Nanobody variants against a Bacillota deaminase

The target was 2-iminobutanoate/2-iminopropanoate deaminase from Bacillota.

Target sequence: MNIFLNAAGLKDGCISDAVSLGDFVYVSGQYGEGNSIEEQTMVACHKLSQALSEFGLDLRHVVKFTVYLSDLTKKDKFLSIYKNFIEAPYPAMTVVQVNALEEDAMVSIDAFAINTLRYEKTAQQESCSHNCDTCDGC

Starting nanobody, numbered sequentially rather than by an antibody scheme: QLQLVESGGGLVQAGGSMRLSCAASGTIIFYFMGWHRQAPGKQRELVAKILDRFALYDDSVKGRFTISRDNTKNTVYLQMNSLKVEDTAVYYCAAQDVDRAKRYYWGQGTQVTVSS

Backbone model:
């Protein structure tokens, strides 16, 4: 038993939506409902964001995405939606075609993130040390 | 059980504008909210879907239709401009649970008729 492993969510009775060990966060593959890859990508990206939020993170903390497509010719349609969820600096990404995905999905996306929140809070608190009266909740 | 009630449909001349509203019985922040339409003899198809600030549109309505939501009123809107006869359909409001179920909640629909 790994007592340092923190898990969030439960799928199929034996799979976590996301797990963390130290600062490392792994998010299980997410896919979404919809009749087009654009709709499915929108839902999948939201689910990734929700899984990361269990650890106080969001998509800006993702270092690497792995994207599984049922049809690689639809990569540009996938990117056209995905780009609305990501800002620079951009994470790494692998895109691969697979024979089949769960529930006949057109896209599945997993993610690896690093929890940098304590470094972000420290930098914010140092910025607030000059005028603590204006830094509520720092 | 989320309930959805559409309003705002009716008859409009081609080139005209119309705004549909969808009132929800509870908070909508946990749902993808959307509009679908079904023309006579056709399958129901997605028109627009919104999550937070991002909206997805069917190619046939891009640049003409705008979906928006007001979370404080639990209401979703579809602004339809430059209407075409091909836009004639029953328009349905839909809510999809983002976290748990593959389940949609549907309104009863409102008729939009575009005359030439």
């Amino acid at each position: 038993m790994n007592i340092f492993l923190n898990a969030a969510g439960l799928k199929d009775g034996c799979i976590s939506d996301a797990v963390s060990l130290g600062d490392f966060v792994y998010v299980s593959g997410q896919y979404g409902e919809g009749n087009s890859i654009e709709e499915q990508t929108m839902v999948a990206c939201h689910k990734l964001s929700q899984a990361l939020s269990e650890f106080g993170l969001d998509l800006r903390h993702v270092v690497k995405f792995t994207v599984y497509l049922s049809d690689l010719t639809k990569k540009d349609k996938f990117l056209s939606i995905y780009k609305n969820f990501i800002e620079a600096p951009y994470p790494a990404m692998t895109v691969v075609q697979v024979n089949a995905l769960e529930e006949d999905a057109m896209v599945s996306i997993d993610a690896f993130a690093i929890n940098t929140l304590r470094y972000e809070k420290t930098a914010q608190q140092e910025s607030c040390s000059h005028n603590c009266d204006t830094c509520d909740g720092c | 059980q989320l309930q959805l009630v559409e309003s705002g449909g009716g008859l409009v001349q081609a080139g005209g504008s119309m705004r549909l509203s969808c009132a929800a019985s509870g908070t909508i922040i946990f749902y993808f909210m959307g509009w679908h339409r079904q023309a006579p003899g056709k399958q129901r198809e997605l028109v627009a879907k919104i999550l937070d600030r991002f909206a997805l549109y069917d190619d046939s309505v891009k640049g003409r239709f705008t979906i928006s939501r007001d979370n404080t009123k639990n209401t979703v809107y579809l602004q339809m401009n430059s209407l075409k006869v091909e836009d004639t359909a029953v328009y349905y409001c839909a809510a999809q649970d983002v976290d748990r179920a593959k389940r949609y909640y549907w309104g009863q629909g409102t008729q939009v008729t575009v005359s030439s």

Every structure and every change in binding described here came from prediction, not from measurement.

The first variant, K49Q, replaced a positively charged lysine in the binder's CDR2 with neutral glutamine. The starting design could not be placed reliably on the target, so none of its residues had known contacts. For the K49Q variant, the predicted affinity declined, and the start remained the incumbent, the best design so far. The variant's placement was also uncertain, but the result hinted that the charge was useful.

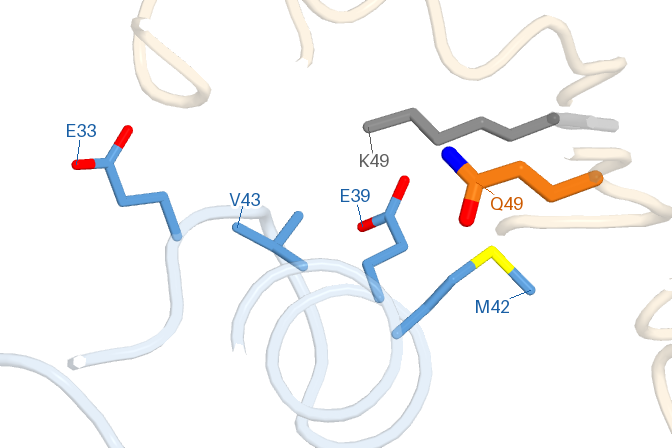
K49Q is shown with the old side chain in gray, the new one in orange, and target residues E33, E39, M42 and V43 in blue. Only one of the repeated predictions is pictured each time, with dashes for its possible hydrogen bonds; the text follows the consensus of the predictions, so the two can differ.

F54I, also in CDR2, exchanged an aromatic ring for a smaller, branched hydrocarbon. Relative to the incumbent, it made the modelled interaction neither stronger nor weaker, and it was not kept. The variant did take a definite position, with I54 against target M42, N84 and F85.

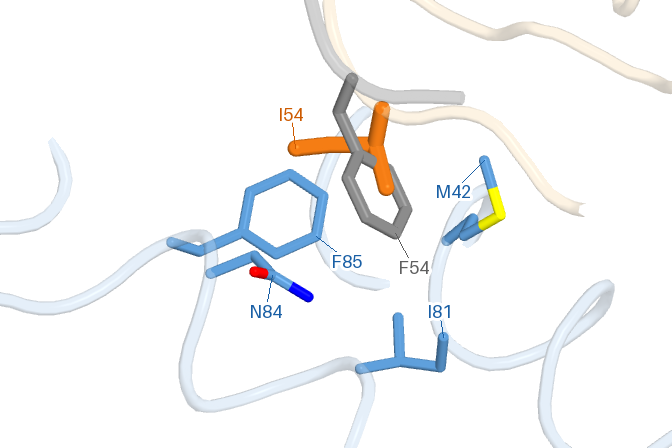
F54I is shown with target residues M42, I81, N84 and F85.

L56E put a negatively charged glutamate in place of a CDR2 leucine. In its presence, predicted binding appeared diminished. Losing a hydrophobic side chain may have been the cost, though there was no dependable structure to confirm it.

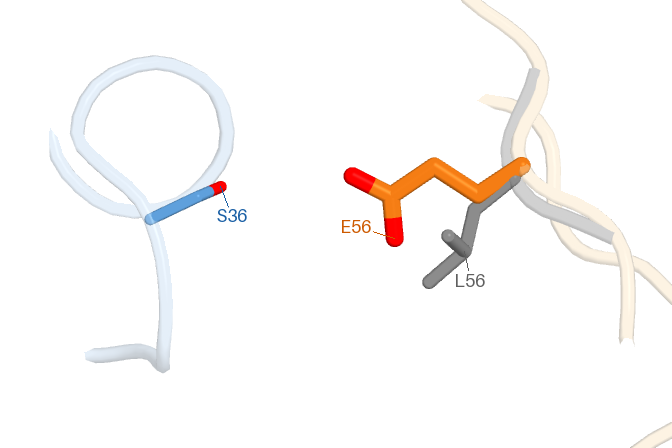
L56E is shown with target S36, the old binder laid onto the new pose.

Y104R changed a CDR3 tyrosine to arginine, trading a ring for a flexible, positive side chain. The model expected binding to fall. The complex remained poorly defined, leaving the result unexplained.

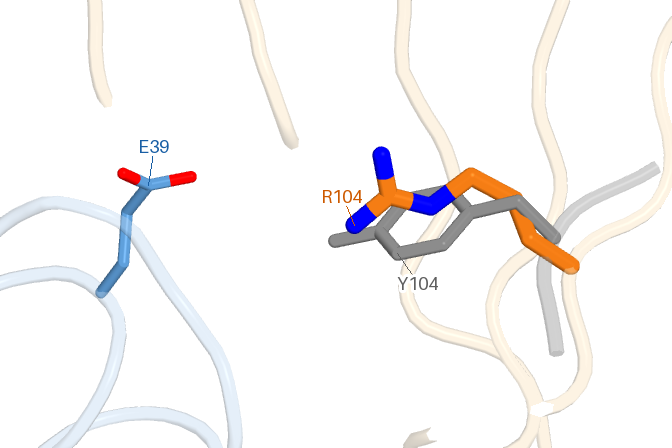
Y104R is shown with target E39.

F54E replaced the phenylalanine at position 54 with an acid. For this variant, the computed affinity declined. No contacts could be assigned, but since isoleucine had been tolerated, the position seemed to prefer a nonpolar side chain to a negative charge.

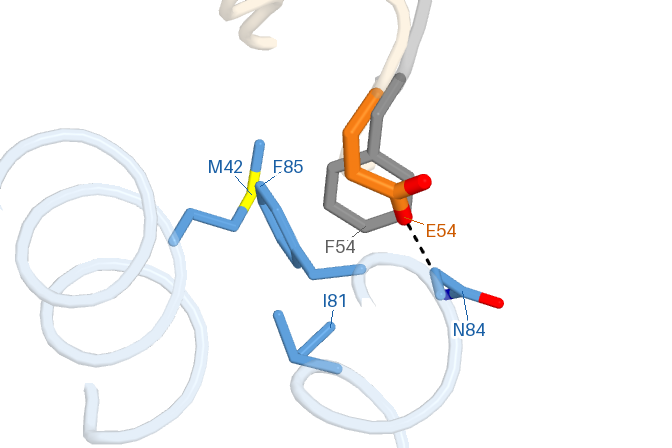
F54E is shown with target residues M42, I81, N84 and F85.

L51R swapped another CDR2 leucine for arginine. Compared with the incumbent, it made the predicted interaction weaker. Either the charge or the extra length could have been responsible, and the uncertain placement offered no way to tell.

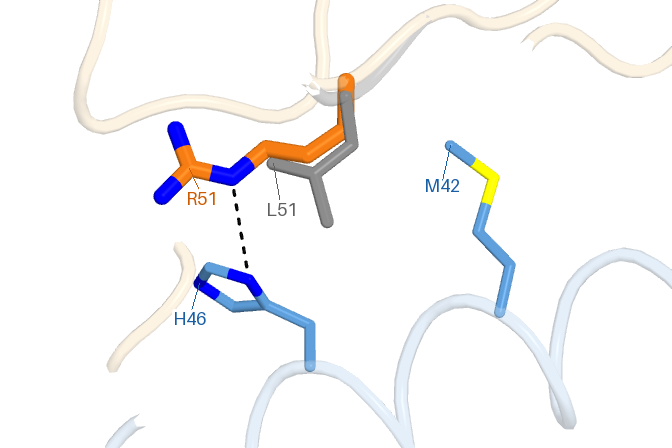
L51R is shown with target residues M42 and H46.

V98W replaced a small CDR3 valine with tryptophan, the largest side chain. With V98W present, modelled binding appeared diminished. The double ring may have been too bulky, although no trustworthy contacts were available to test that idea.

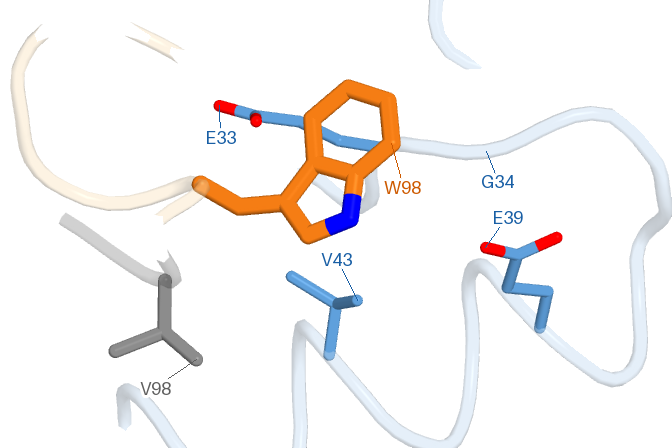
V98W is shown with target E33, G34, E39 and V43, the old binder laid onto the new pose.

K49L made position 49 hydrophobic. The model expected binding to fall, and again found no reliable arrangement of the two proteins. A polar and a nonpolar replacement had now both lost to lysine, which pointed to its positive charge as the useful feature.

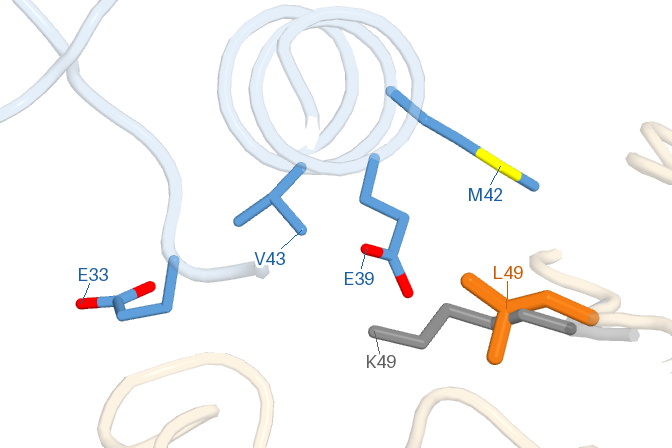
K49L is shown with target residues E33, E39, M42 and V43.

F30N replaced a CDR1 phenylalanine with small, polar asparagine. For the F30N variant, the predicted affinity improved, and it became the incumbent. The binder now had a well-defined position, in which N30 formed a hydrogen bond to target H46. An amide can donate or accept a hydrogen bond with histidine, so it probably suited this spot better than a hydrocarbon ring.

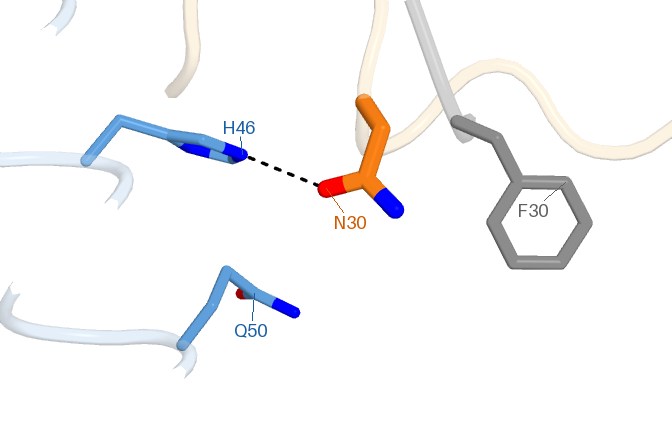
F30N is shown with target residues H46 and Q50.

V98L+D99Y changed two neighbors in CDR3. In the incumbent, V98 rested against target V43, and D99 formed a salt bridge with target K47. The pair made the computed interaction stronger, and both mutations were carried forward with F30N. L98 reached target H46 as well as V43, and its backbone hydrogen-bonded to target K47. Y99 lay against that same lysine, while the binder's F54 gained contact with target M42. Broader packing plausibly outweighed the lost salt bridge, but neither mutation could be credited alone.

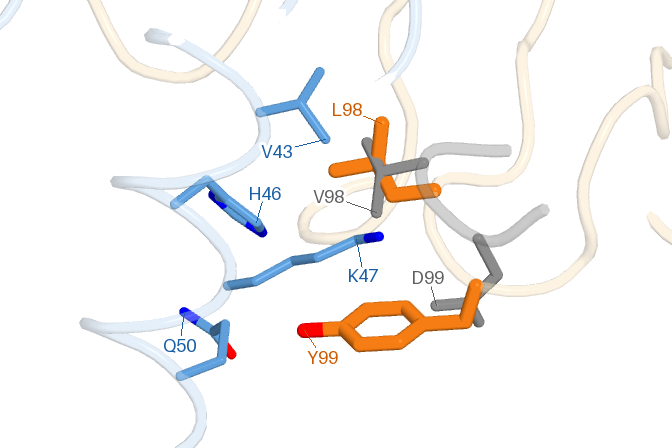
V98L+D99Y is shown with target residues V43, H46, K47 and Q50.

K49A cut the lysine back to a methyl group. In the incumbent, K49 lay against target E39 and formed a salt bridge with it. In the presence of K49A, predicted binding appeared greatly diminished. The binder could no longer be placed with confidence. Alanine, like glutamine and leucine, lacked the charge to pair with glutamate, a likely common cause for all three losses.

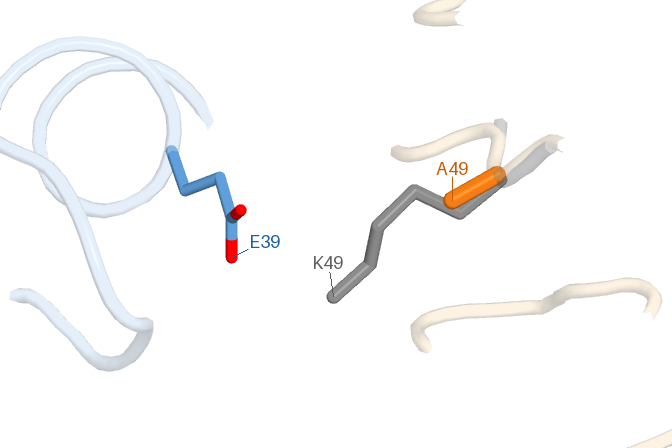
K49A is shown with target E39, the variant laid onto the earlier design's pose.

Q96Y put tyrosine in place of a CDR3 glutamine that only grazed target E33, a loop residue. The model expected binding to hold, and the incumbent stayed. Y96 hydrogen-bonded to target E33, and the binder's K102 formed a salt bridge with the same glutamate. However, K102 also came near the like charge of target K47, F54 lost contact with target M42, and L98 lost its backbone hydrogen bond. The gains and losses may have roughly cancelled.

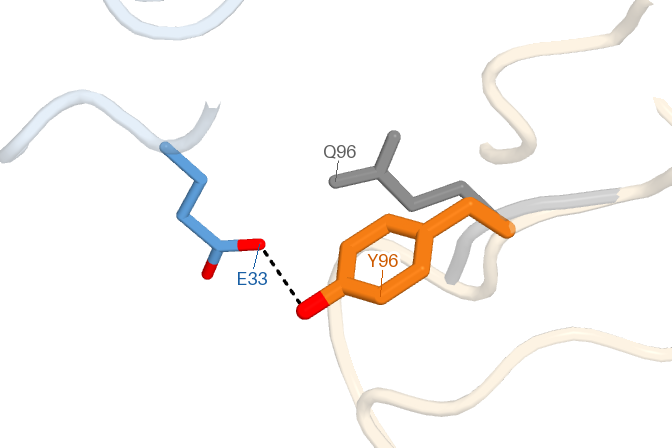
Q96Y is shown with target E33.

L51P+Y99M altered CDR2 and CDR3 together. L51 had nestled against M42, V43 and H46 on a target helix, and Y99 against target K47. For this variant, the predicted affinity declined sharply, and no reliable complex emerged. Proline could have distorted CDR2 while removing leucine's packing, and methionine lacked tyrosine's flat face, but their effects could not be separated.

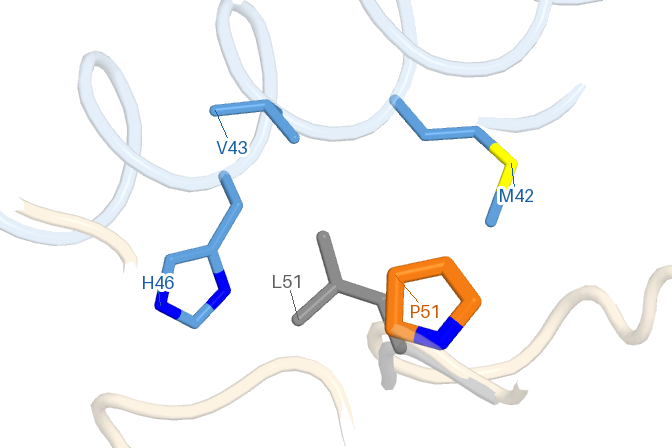
L51P is shown with target M42, V43 and H46, the variant laid onto the earlier design's pose.

F54V shortened a side chain that had touched target M42 and N84. Relative to the incumbent, it made the modelled interaction much stronger, and this variant became the new incumbent. V54 kept both contacts and added target F85. Nearby, the binder's D52 now met target F85, and its L56 met target E38. The compact valine probably let CDR2 settle more snugly. Isoleucine had merely tied with phenylalanine, but it was one carbon larger than valine and had been tested in the starting background.

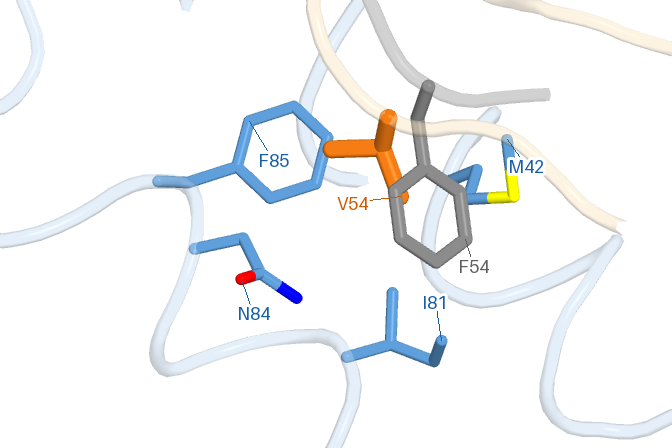
F54V is shown with target residues M42, I81, N84 and F85.

L51M put an unbranched methionine in place of the leucine touching target M42, V43 and H46. In its presence, computed binding appeared diminished. M51 touched the same three residues, yet L56 lost contact with target E39 and L98 lost its backbone hydrogen bond to target K47, while K102 gained contact with target E33. Leucine's branched shape, beyond its hydrophobicity, may have helped keep the surrounding contacts aligned.

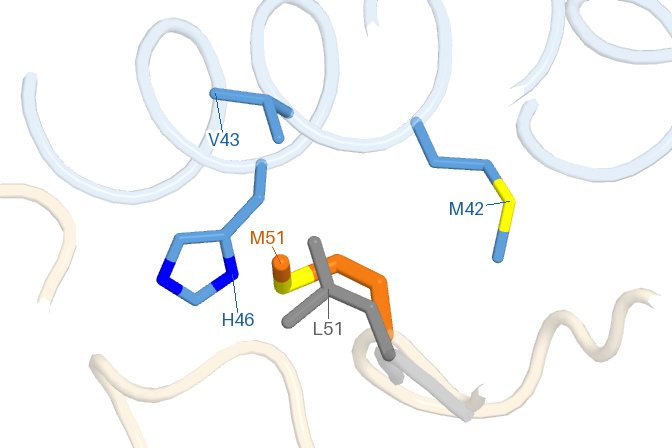
L51M is shown with target residues M42, V43 and H46.

L51F+V54I enlarged two CDR2 side chains. L51 had contacted target M42, V43 and H46, and V54 had contacted target M42, N84 and F85. The model expected binding to fall steeply. I54 retained valine's partners, but F51 touched only target H46, and the binder shifted. Its I29 and N30 lost their hydrogen bonds to target H46, and its F32 left target E39, although Y99 gained target Q50. The added bulk probably pushed the binder out of position, though neither mutation was tested alone on this incumbent.

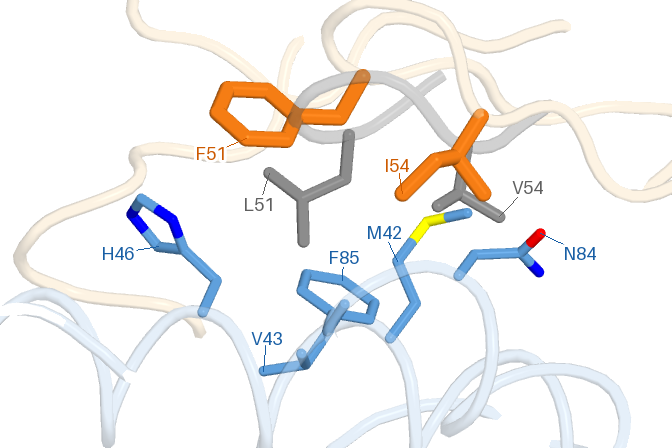
L51F+V54I is shown with target residues M42, V43, H46, N84 and F85.

N30H replaced the CDR1 asparagine that hydrogen-bonded to target H46. For the N30H variant, the predicted affinity declined. H30 preserved that bond and also touched target Q50, so the contacts did not explain the loss. With both phenylalanine and histidine ranking below asparagine, a ring may simply have fitted less well than a small amide.

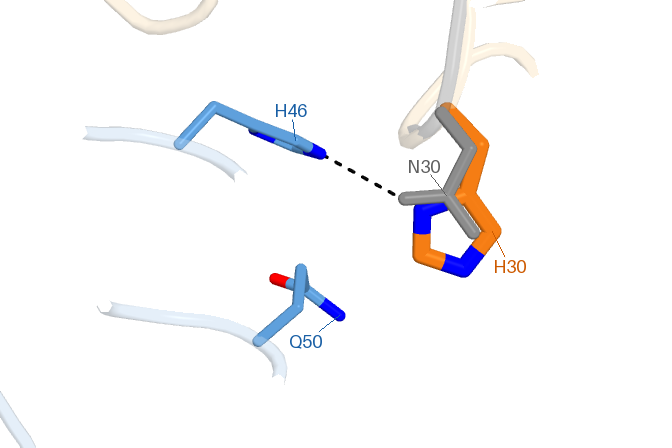
N30H is shown with target residues H46 and Q50.

V54Y introduced a hydroxyl-bearing ring where valine sat against target M42, N84 and F85. Relative to the incumbent, it made the predicted interaction much weaker. Y54 still touched target N84 and F85, and hydrogen-bonded to the backbone of the former, but it lost target M42. The contacts that had arrived with valine, D52 with target F85 and L56 with target E38, also disappeared. One new hydrogen bond apparently could not repay the poorer seating of CDR2.

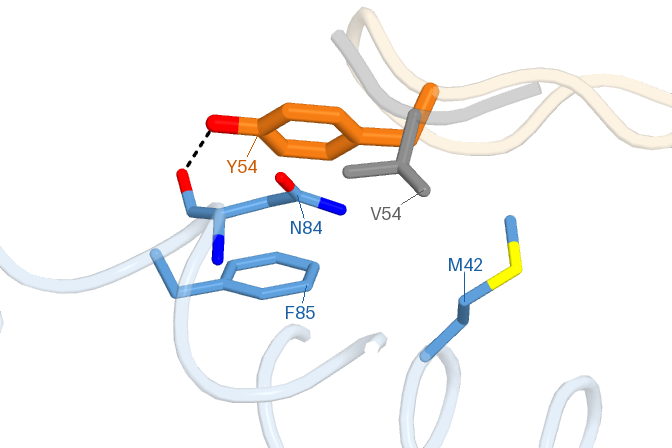
V54Y is shown with target residues M42, N84 and F85.

The best design overall carried F30N+F54V+V98L+D99Y. It had a confidently modelled interface and was predicted to bind far better than the start.

Final sequence: QLQLVESGGGLVQAGGSMRLSCAASGTIINYFMGWHRQAPGKQRELVAKILDRVALYDDSVKGRFTISRDNTKNTVYLQMNSLKVEDTAVYYCAAQDLYRAKRYYWGQGTQVTVSS

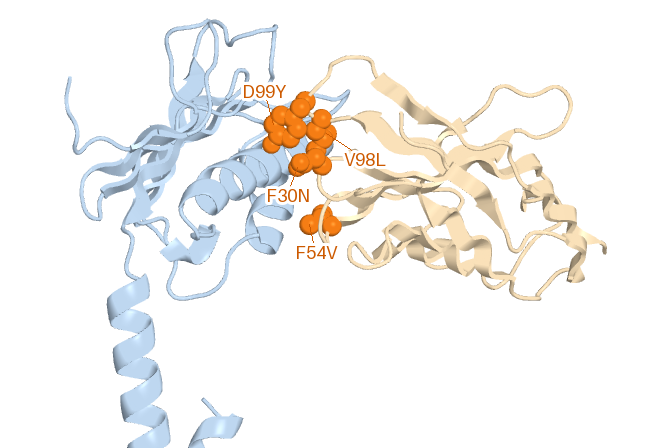
The whole final complex is shown with the target in pale blue, the binder in pale orange, and the side chains that differ from the start as orange spheres.

The predictions favored a binder that covered the target's helical patch around M42, V43 and F85 with closely fitting hydrophobic side chains. Leucine did best at binder position 51, and compact valine at 54, with the binder's F32 and L56 extending the packing toward target E39. In CDR3, L98 and Y99 were favored as a pair, covering target V43, H46 and K47.

Two polar anchors accompanied this packing. One was the binder's positive K49, paired with target E39. The other centered on target H46, which hydrogen-bonded with the binder's small N30 amide, its D52 side chain and its I29 backbone.

The predictions disfavored removing the charge at binder position 49, placing arginine at 51 or 104, and placing glutamate at 54 or 56. They also went against rings at 30 and 54, tryptophan at 98, and even the conservative methionine at 51. On this surface, they favored side chains sized to keep neighboring contacts intact over larger ones that added a bond at their neighbors' expense.